Mutating a nanobody against a bacterial AraC family regulator

The starting design is a nanobody whose three CDR loops rest against a mostly helical surface of a bacterial AraC family transcriptional regulator. All structures and binding effects here are predicted by computer, not measured in a laboratory.

Target sequence: MANARMKLFLRYIHDHYTEHISLADIAKSANVSESETLRCFKLCMQMTPYRYLLELRLERAAKLLRETDEPVTNIADMVGFSQVSYFGKCFKTKTGYSPKEYRE

Starting nanobody: QVQLQESGGGLVQAGGSLRLSCAASGYTFGILRMGWYRQAPGKEREFVAAIDVAGDTKYADSVKGRFTISRDNAKNTVYLQMNSLKPEDTAVYYCAASRSLIGSFDYWGQGTQVTVSS

The predicted pose of the binder on its target:
Amino acid sequence: MANARMKLFLRYIHDHYTEHISLADIAKSANVSESETLRCFKLCMQMTPYRYLLELRLERAAKLLRETDEPVTNIADMVGFSQVSYFGKCFKTKTGYSPKEYRE
Amino acid sequence: QVQLQESGGGLVQAGGSLRLSCAASGYTFGILRMGWYRQAPGKEREFVAAIDVAGDTKYADSVKGRFTISRDNAKNTVYLQMNSLKPEDTAVYYCAASRSLIGSFDYWGQGTQVTVSS
């Protein structure tokens, strides 16, 4: 049950990560409560939906940095960050490199 | 902590196939990002393939079309199907895992030897 619900949650997040996503949106994707959604993420992923979304956005940005010539500011927007400075900070925290360094 | 155990390595003739397995065990009860690296004698360890928690795959250019990574999420086990093997694929193959979607892998296996004879 938890594995089947996680597939629906992750599908929804992967399809919509460039947009604003609420916990309610994620919960609706599997027709369960927000509490059950949080429980499933803790049980199956040992992380919150918010952390998962952040890490997904950063992972997609890493791909774009290596696979395209898009400016860093555009990449931040393309993966759902509203502030480039926050994107840069998070990216460096998770990868050890700034977005510019990672591309090089 | 997570412990990784590789299996399936061995000696195979060029053009042959081999299937590696890596089982994750320990105190985790969750879906892991998992992957394979390899290290040939005298070379640095290099990326081979990875599968994220959602099942999306990534491959090194040198193995695309020949190797396939897959997983069994219920067992936290990842597989590497290696087809059309070449002598240059000879290496120790390491399983890697992380709970994070991005960044370095945190857990590593001890490796399994793959030898491809000409």

Residues are numbered sequentially along each chain, not by an antibody scheme. In the nanobody's CDR1, Phe29 lies against target Leu43. In CDR2, Val53 meets target Met45 and Tyr52, Ala54 meets target His14, Asp56 forms a salt bridge with target Arg60, and Asp52 sits near the like charge of target Glu59.

In CDR3, Arg99 and Ser100 hydrogen-bond to target Gln46 and Arg51, respectively. Leu101 nestles against target Tyr52, Glu55 and Leu56, with a backbone hydrogen bond to Glu55. Ile102 covers target Leu58, Glu59, Lys94 and Thr95.

Each step mutates the template, meaning the best design so far, and is judged against it.

Q: What happens with T28S in CDR1 and L101F in CDR3?

A: The pair is expected to reduce affinity sharply, so the template stays. The variant cannot be placed reliably on the target. Thr28 has no lasting contact to lose, so suspicion falls on position 101, where a rigid ring may not fit leucine's space.

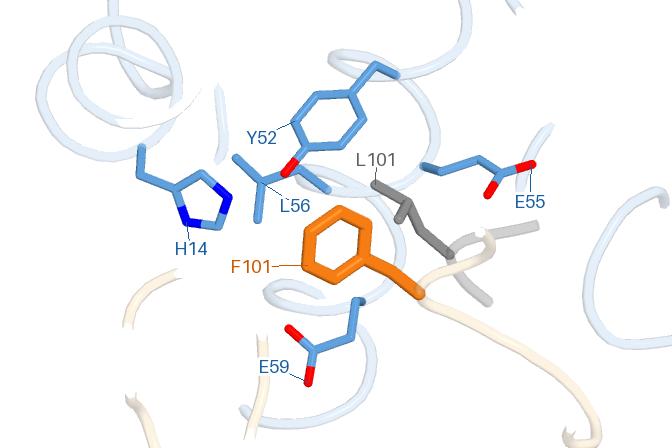
L101F beside target Tyr52, Glu55 and Leu56, with the old side chain gray, the new one orange and target residues blue. Dashes in these pictures mark polar contacts in a single prediction; only those that persist from model to model count as bonds in the text.

Q: How do G30I, I31V and L101K fare?

A: A large reduction in affinity is expected, and they are discarded. No dependable binding mode emerges. Gly30 and Ile31 only graze the target around Cys44, whereas lysine at 101 would bring a charge against target Tyr52 and Leu56, a plausible cost.

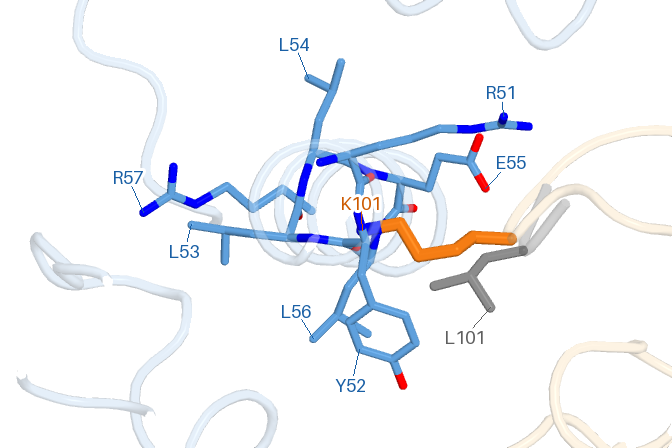
L101K overlaid on the template's pose, near target Tyr52, Glu55 and Leu56.

Q: What about I31L with L101G?

A: These are expected to reduce affinity greatly and are dropped. The placement is again uncertain. Leucine keeps position 31 hydrophobic, but glycine removes the side chain at 101 and loosens the backbone, probably the greater disturbance.

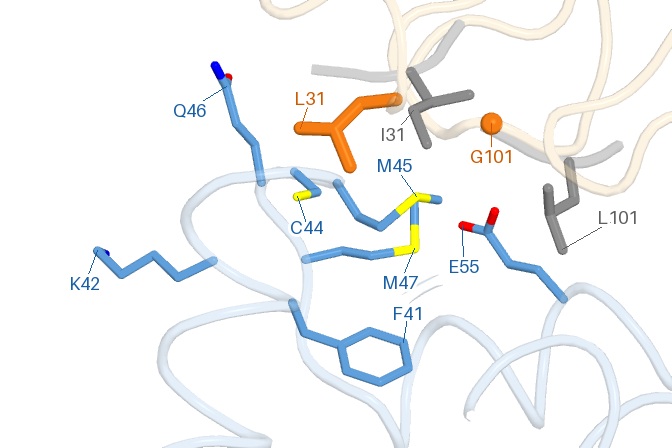
I31L and L101G overlaid on the template's pose, near target Cys44, Met45 and Glu55.

Q: What follows from G30L, A54Q and I102H?

A: Affinity is expected to fall steeply, leaving the template unchanged. The model finds no convincing arrangement. Histidine may be too polar to replace Ile102 against target Leu58, though glutamine could also crowd target His14, and leucine adds bulk near target Cys44.

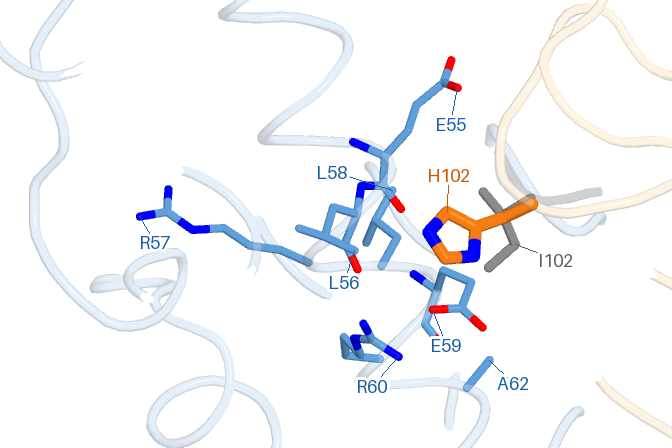
I102H overlaid on the template's pose, near target Leu58, Glu59 and Ala62.

Q: What does pairing D52N in CDR2 with L101K do?

A: It is expected to reduce affinity severely and is set aside. Asparagine should relieve repulsion from target Glu59, yet the complex remains ill-defined. The loss of Leu101 is the likelier cause.

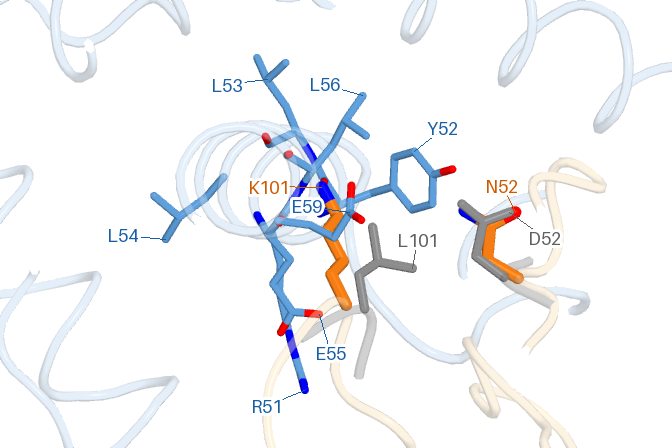
D52N and L101K overlaid on the template's pose, near target Tyr52, Glu55 and Glu59.

Q: How does CDR1 respond to G30E and I31P?

A: The combination is expected to enhance affinity and becomes the template. Glu30 makes a backbone-to-backbone hydrogen bond with target Cys44, while Pro31 gives up isoleucine's faint contacts. Phe29 moves from target Leu43 to Met45, Leu32 gains target Tyr52, and Val53 gains target Leu10. Replacing glycine and adding proline both restrict the backbone, so the benefit may come from loop shape.

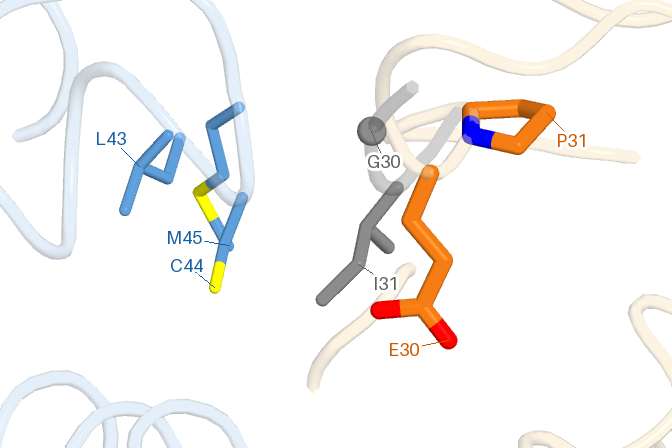
G30E and I31P beside target Leu43, Cys44 and Met45.

Q: What comes of F29Y, I102L and G103Y?

A: They are expected to reduce affinity heavily and are not kept. No reliable complex is predicted. Tyrosine adds a hydroxyl where Phe29 meets target Met45 and Gln46, leucine moves the branch point at 102, and Tyr103 adds a ring where glycine skims target Lys94. Any could be responsible.

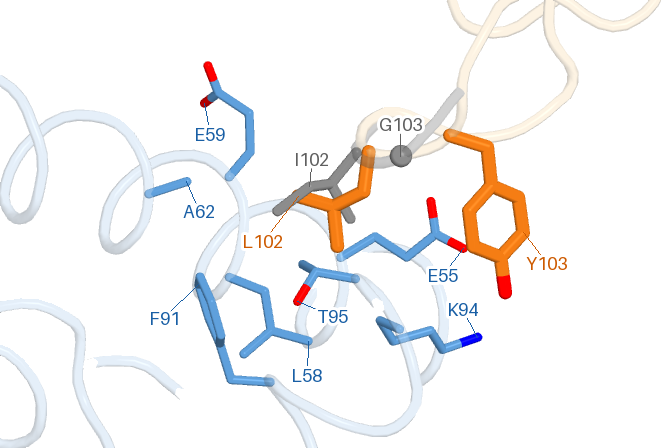
I102L and G103Y near target Leu58, Glu59, Lys94 and Thr95.

Q: What is the effect of K58D in CDR2 and R99F in CDR3?

A: Enhanced affinity is expected, and both enter the template. Position 58 trades a salt bridge with target Glu59 for one with Arg66, despite nearby Glu59 and Glu67. Phe99 only brushes target Met47, where arginine had several light contacts. Asp56 gains a hydrogen bond to target His14 and Ile102 reaches target Glu55, but hydrogen bonds from Thr28 and Glu30 disappear. These mixed changes do not clearly explain the gain.

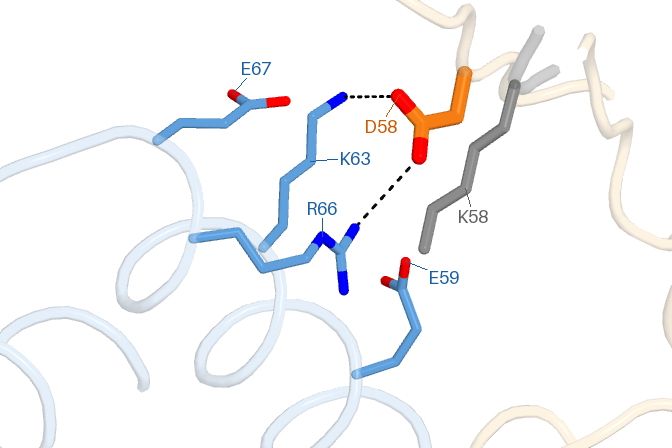
K58D among target Glu59, Lys63, Arg66 and Glu67.

Q: Where do D52S and S104N lead?

A: Affinity is expected to stay about level, so the template stands. Ser52 loses aspartate's marginal contacts with target His14 and Arg60, and position 104 engages the target in neither form. Val53 leaves target Tyr52 and Ile102 leaves target Glu55, at little apparent cost.

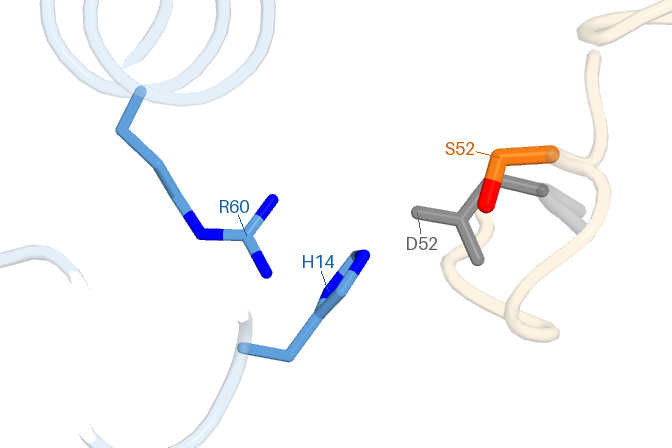
D52S near target His14 and Arg60.

Q: And F99W with L101I, both in CDR3?

A: This step is expected to reduce affinity and is not adopted. Trp99 still just skims target Met47. Ile101 retains leucine's contacts and adds target Glu59. Phe29 swaps target Gln46 for Asn3, Met6 and Leu10, while Leu32 loses target Met47 and Val53 loses target Tyr52. Isoleucine's branching may subtly alter the fit, but the contacts give no clear cause.

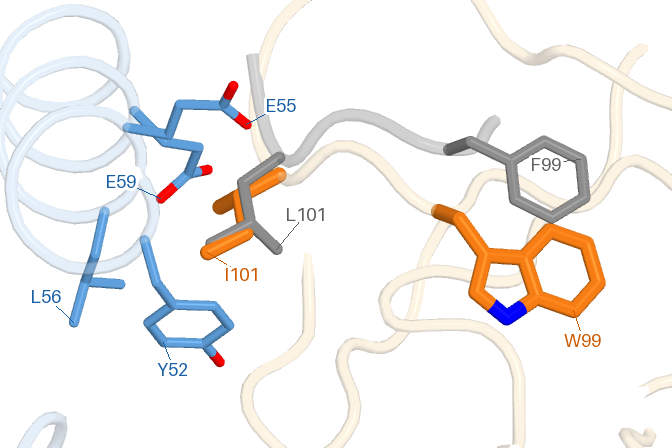
F99W and L101I, with target Tyr52, Glu55, Leu56 and Glu59.

Q: How do F29N and L101K turn out?

A: A major reduction in affinity is expected, and neither is retained. The binding mode is unresolved. Asparagine removes the ring lying against target Leu43, Cys44 and Gln46. Lys101 has now accompanied a large predicted loss with three sets of partners, suggesting that this site disfavors it.

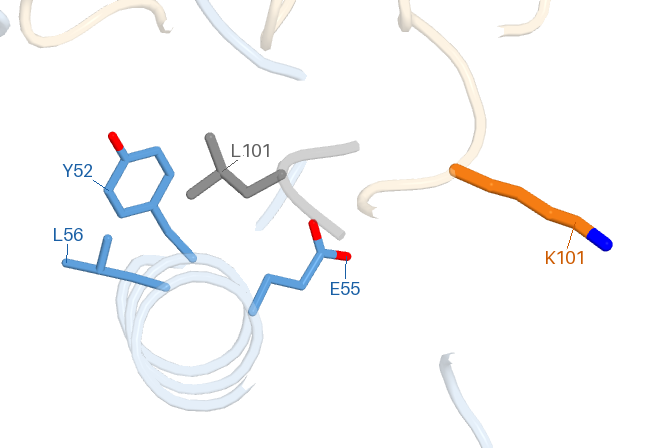
L101K overlaid on the template's pose, near target Tyr52, Glu55 and Leu56.

Q: What do D52T, D58N and F99R bring?

A: Together they are expected to reduce affinity, so the template holds. Neutral Asn58 forfeits the salt bridge to target Arg66, Thr52 makes no lasting contact, and Arg99 only grazes target Met47 and Arg51. Thr28 regains its hydrogen bond, but Val53 and Ile102 shed contacts. This supports keeping Asp58 and Phe99 without separating their contributions.

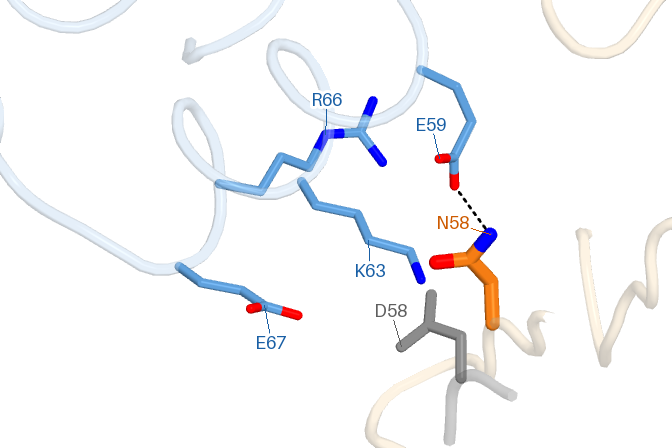
D58N near target Glu59, Lys63, Arg66 and Glu67.

Q: What results from D58K and I102L?

A: They are expected to reduce affinity markedly and are left behind. Lys58 loses the bridge to target Arg66 without recovering the one to Glu59. Leu102 keeps target Leu58, Glu59 and Lys94 but misses Glu55 and Thr95, hinting that shape matters here as well as hydrophobicity.

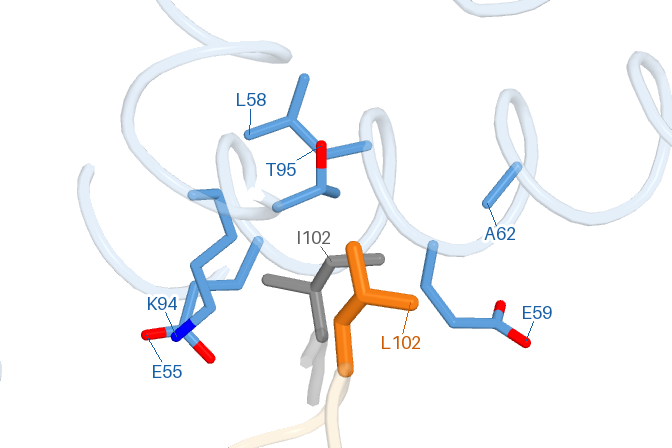
I102L beside target Leu58, Glu59, Lys94 and Thr95.

Q: How does the design take F29V, P31F and S104N?

A: Little change in affinity is expected, and the template remains. The nanobody shifts, with Phe31 settling against target Asn3, Met6, Leu10, Cys44 and Met45. Glu30 forms a salt bridge with target Lys7, and Phe99 meets target Gln46. Losses may offset this: Val29 disengages, Leu32 leaves target Met45 and Met47, and Ile102 leaves target Glu55. Asn104 stays uninvolved.

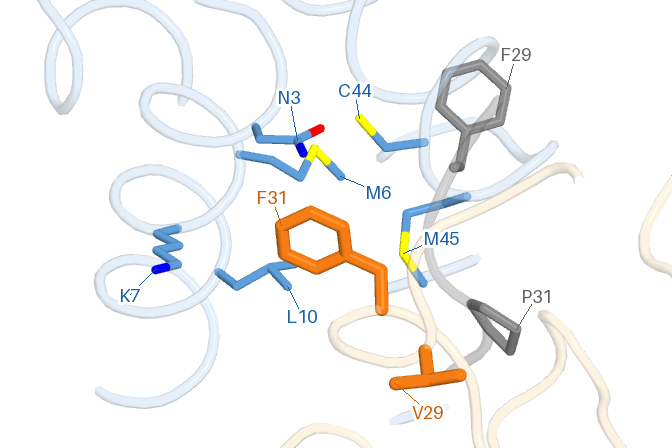
F29V and P31F near target Met6, Leu10 and Met45, with the template overlaid on the new pose.

Q: What happens with D56M and I102R?

A: Affinity is expected to drop sharply, and both are rejected. The variant has no trustworthy placement. Methionine cannot reproduce Asp56's bonds to target His14 and Arg60, and arginine would put a bulky positive group near target Leu58 and Lys94.

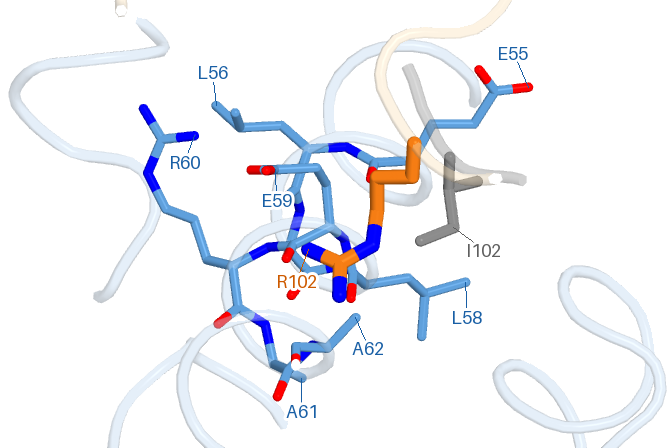
I102R overlaid on the template's pose, near target Glu55, Leu58 and Glu59.

Q: What about L32R, T57I and I102R, one in each CDR?

A: This set is expected to reduce affinity greatly and is not carried forward. The nanobody sits differently, with Arg102 and Ile57 out of sustained contact. Arg32 keeps target Tyr52 but loses Met45 and Met47. Charging two hydrophobic contact positions probably undermines the original fit.

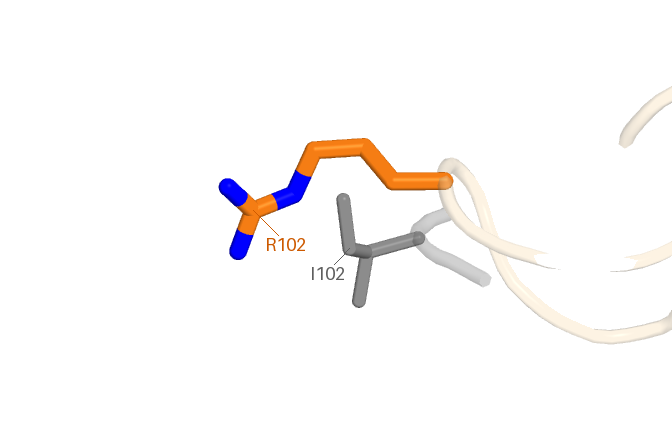
I102R with the template overlaid on the new pose, and no target residue near enough to draw.

Q: What do F29V, P31F and D52S do together?

A: They are expected to enhance affinity greatly and form the new template. The nanobody shifts, and Phe31 again covers target Asn3, Met6, Leu10, Cys44 and Met45, a largely nonpolar patch suited to a ring. Glu30 pairs with target Lys7, and Phe99 rests on target Met45 and Gln46. Val29 and Ser52 make no lasting contact, while Leu32 and Val53 lose some.

The earlier F29V and P31F variant differs only in having Asp52 and Asn104. Ser52 may help by removing a negative charge in the shifted pose, but the contacts do not establish this, and position 104 could also matter.

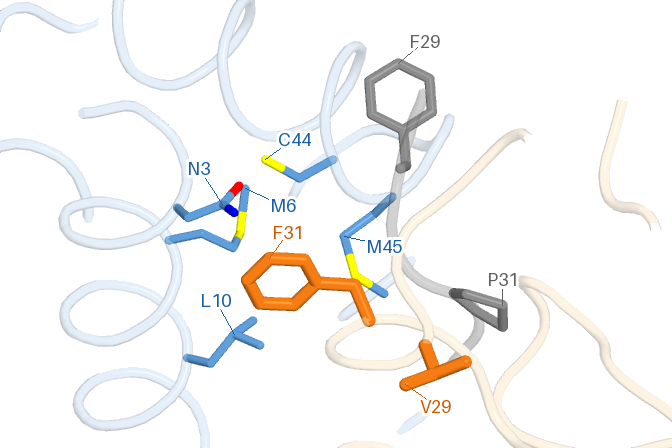
F29V and P31F near target Asn3, Met6, Leu10, Cys44 and Met45, with the template overlaid on the new pose.

This design is the best overall, with a confidently modelled interface and far higher expected affinity than the start. It carries F29V, G30E, I31F, D52S, K58D and R99F.

Final nanobody: QVQLQESGGGLVQAGGSLRLSCAASGYTVEFLRMGWYRQAPGKEREFVAAISVAGDTDYADSVKGRFTISRDNAKNTVYLQMNSLKPEDTAVYYCAASFSLIGSFDYWGQGTQVTVSS

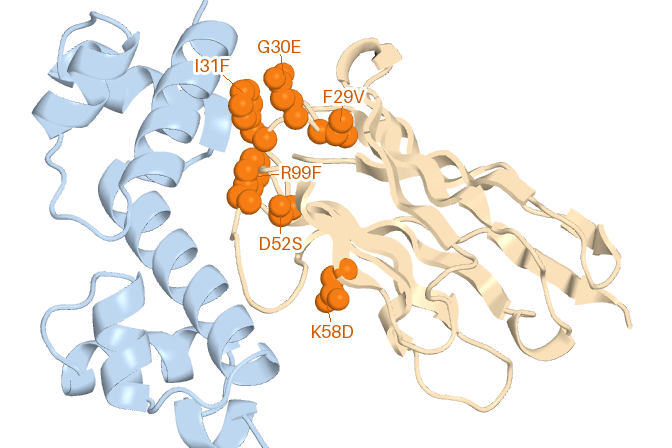
The final complex, with the target pale blue, the nanobody pale orange and side chains that differ from the start as orange spheres.

For this target, the predictions favor two hydrophobic anchors. One is CDR3's Leu101 and Ile102, spanning target Tyr52, Leu56, Leu58 and Thr95. The other is an aromatic residue at nanobody position 31, against target Met6, Leu10 and Met45. Nearby, Phe99 meets target Met45 and Gln46, and Tyr27 lies along target Cys44 and Gln46 while hydrogen-bonding to the backbone of Leu43.

Around these anchors, the predictions favor Ser100 for its hydrogen bond to target Arg51, and acidic residues at 30 and 56 facing target Lys7 and, in the final pose, Lys63. Small side chains at 29 and 52 suit the design with Phe31, and Asp58 is worth retaining, although its own contribution is unresolved.

The main thing to avoid is disturbing positions 101 and 102. They were never mutated alone, but every variant replacing either, even with an isomer, is expected to bind more weakly.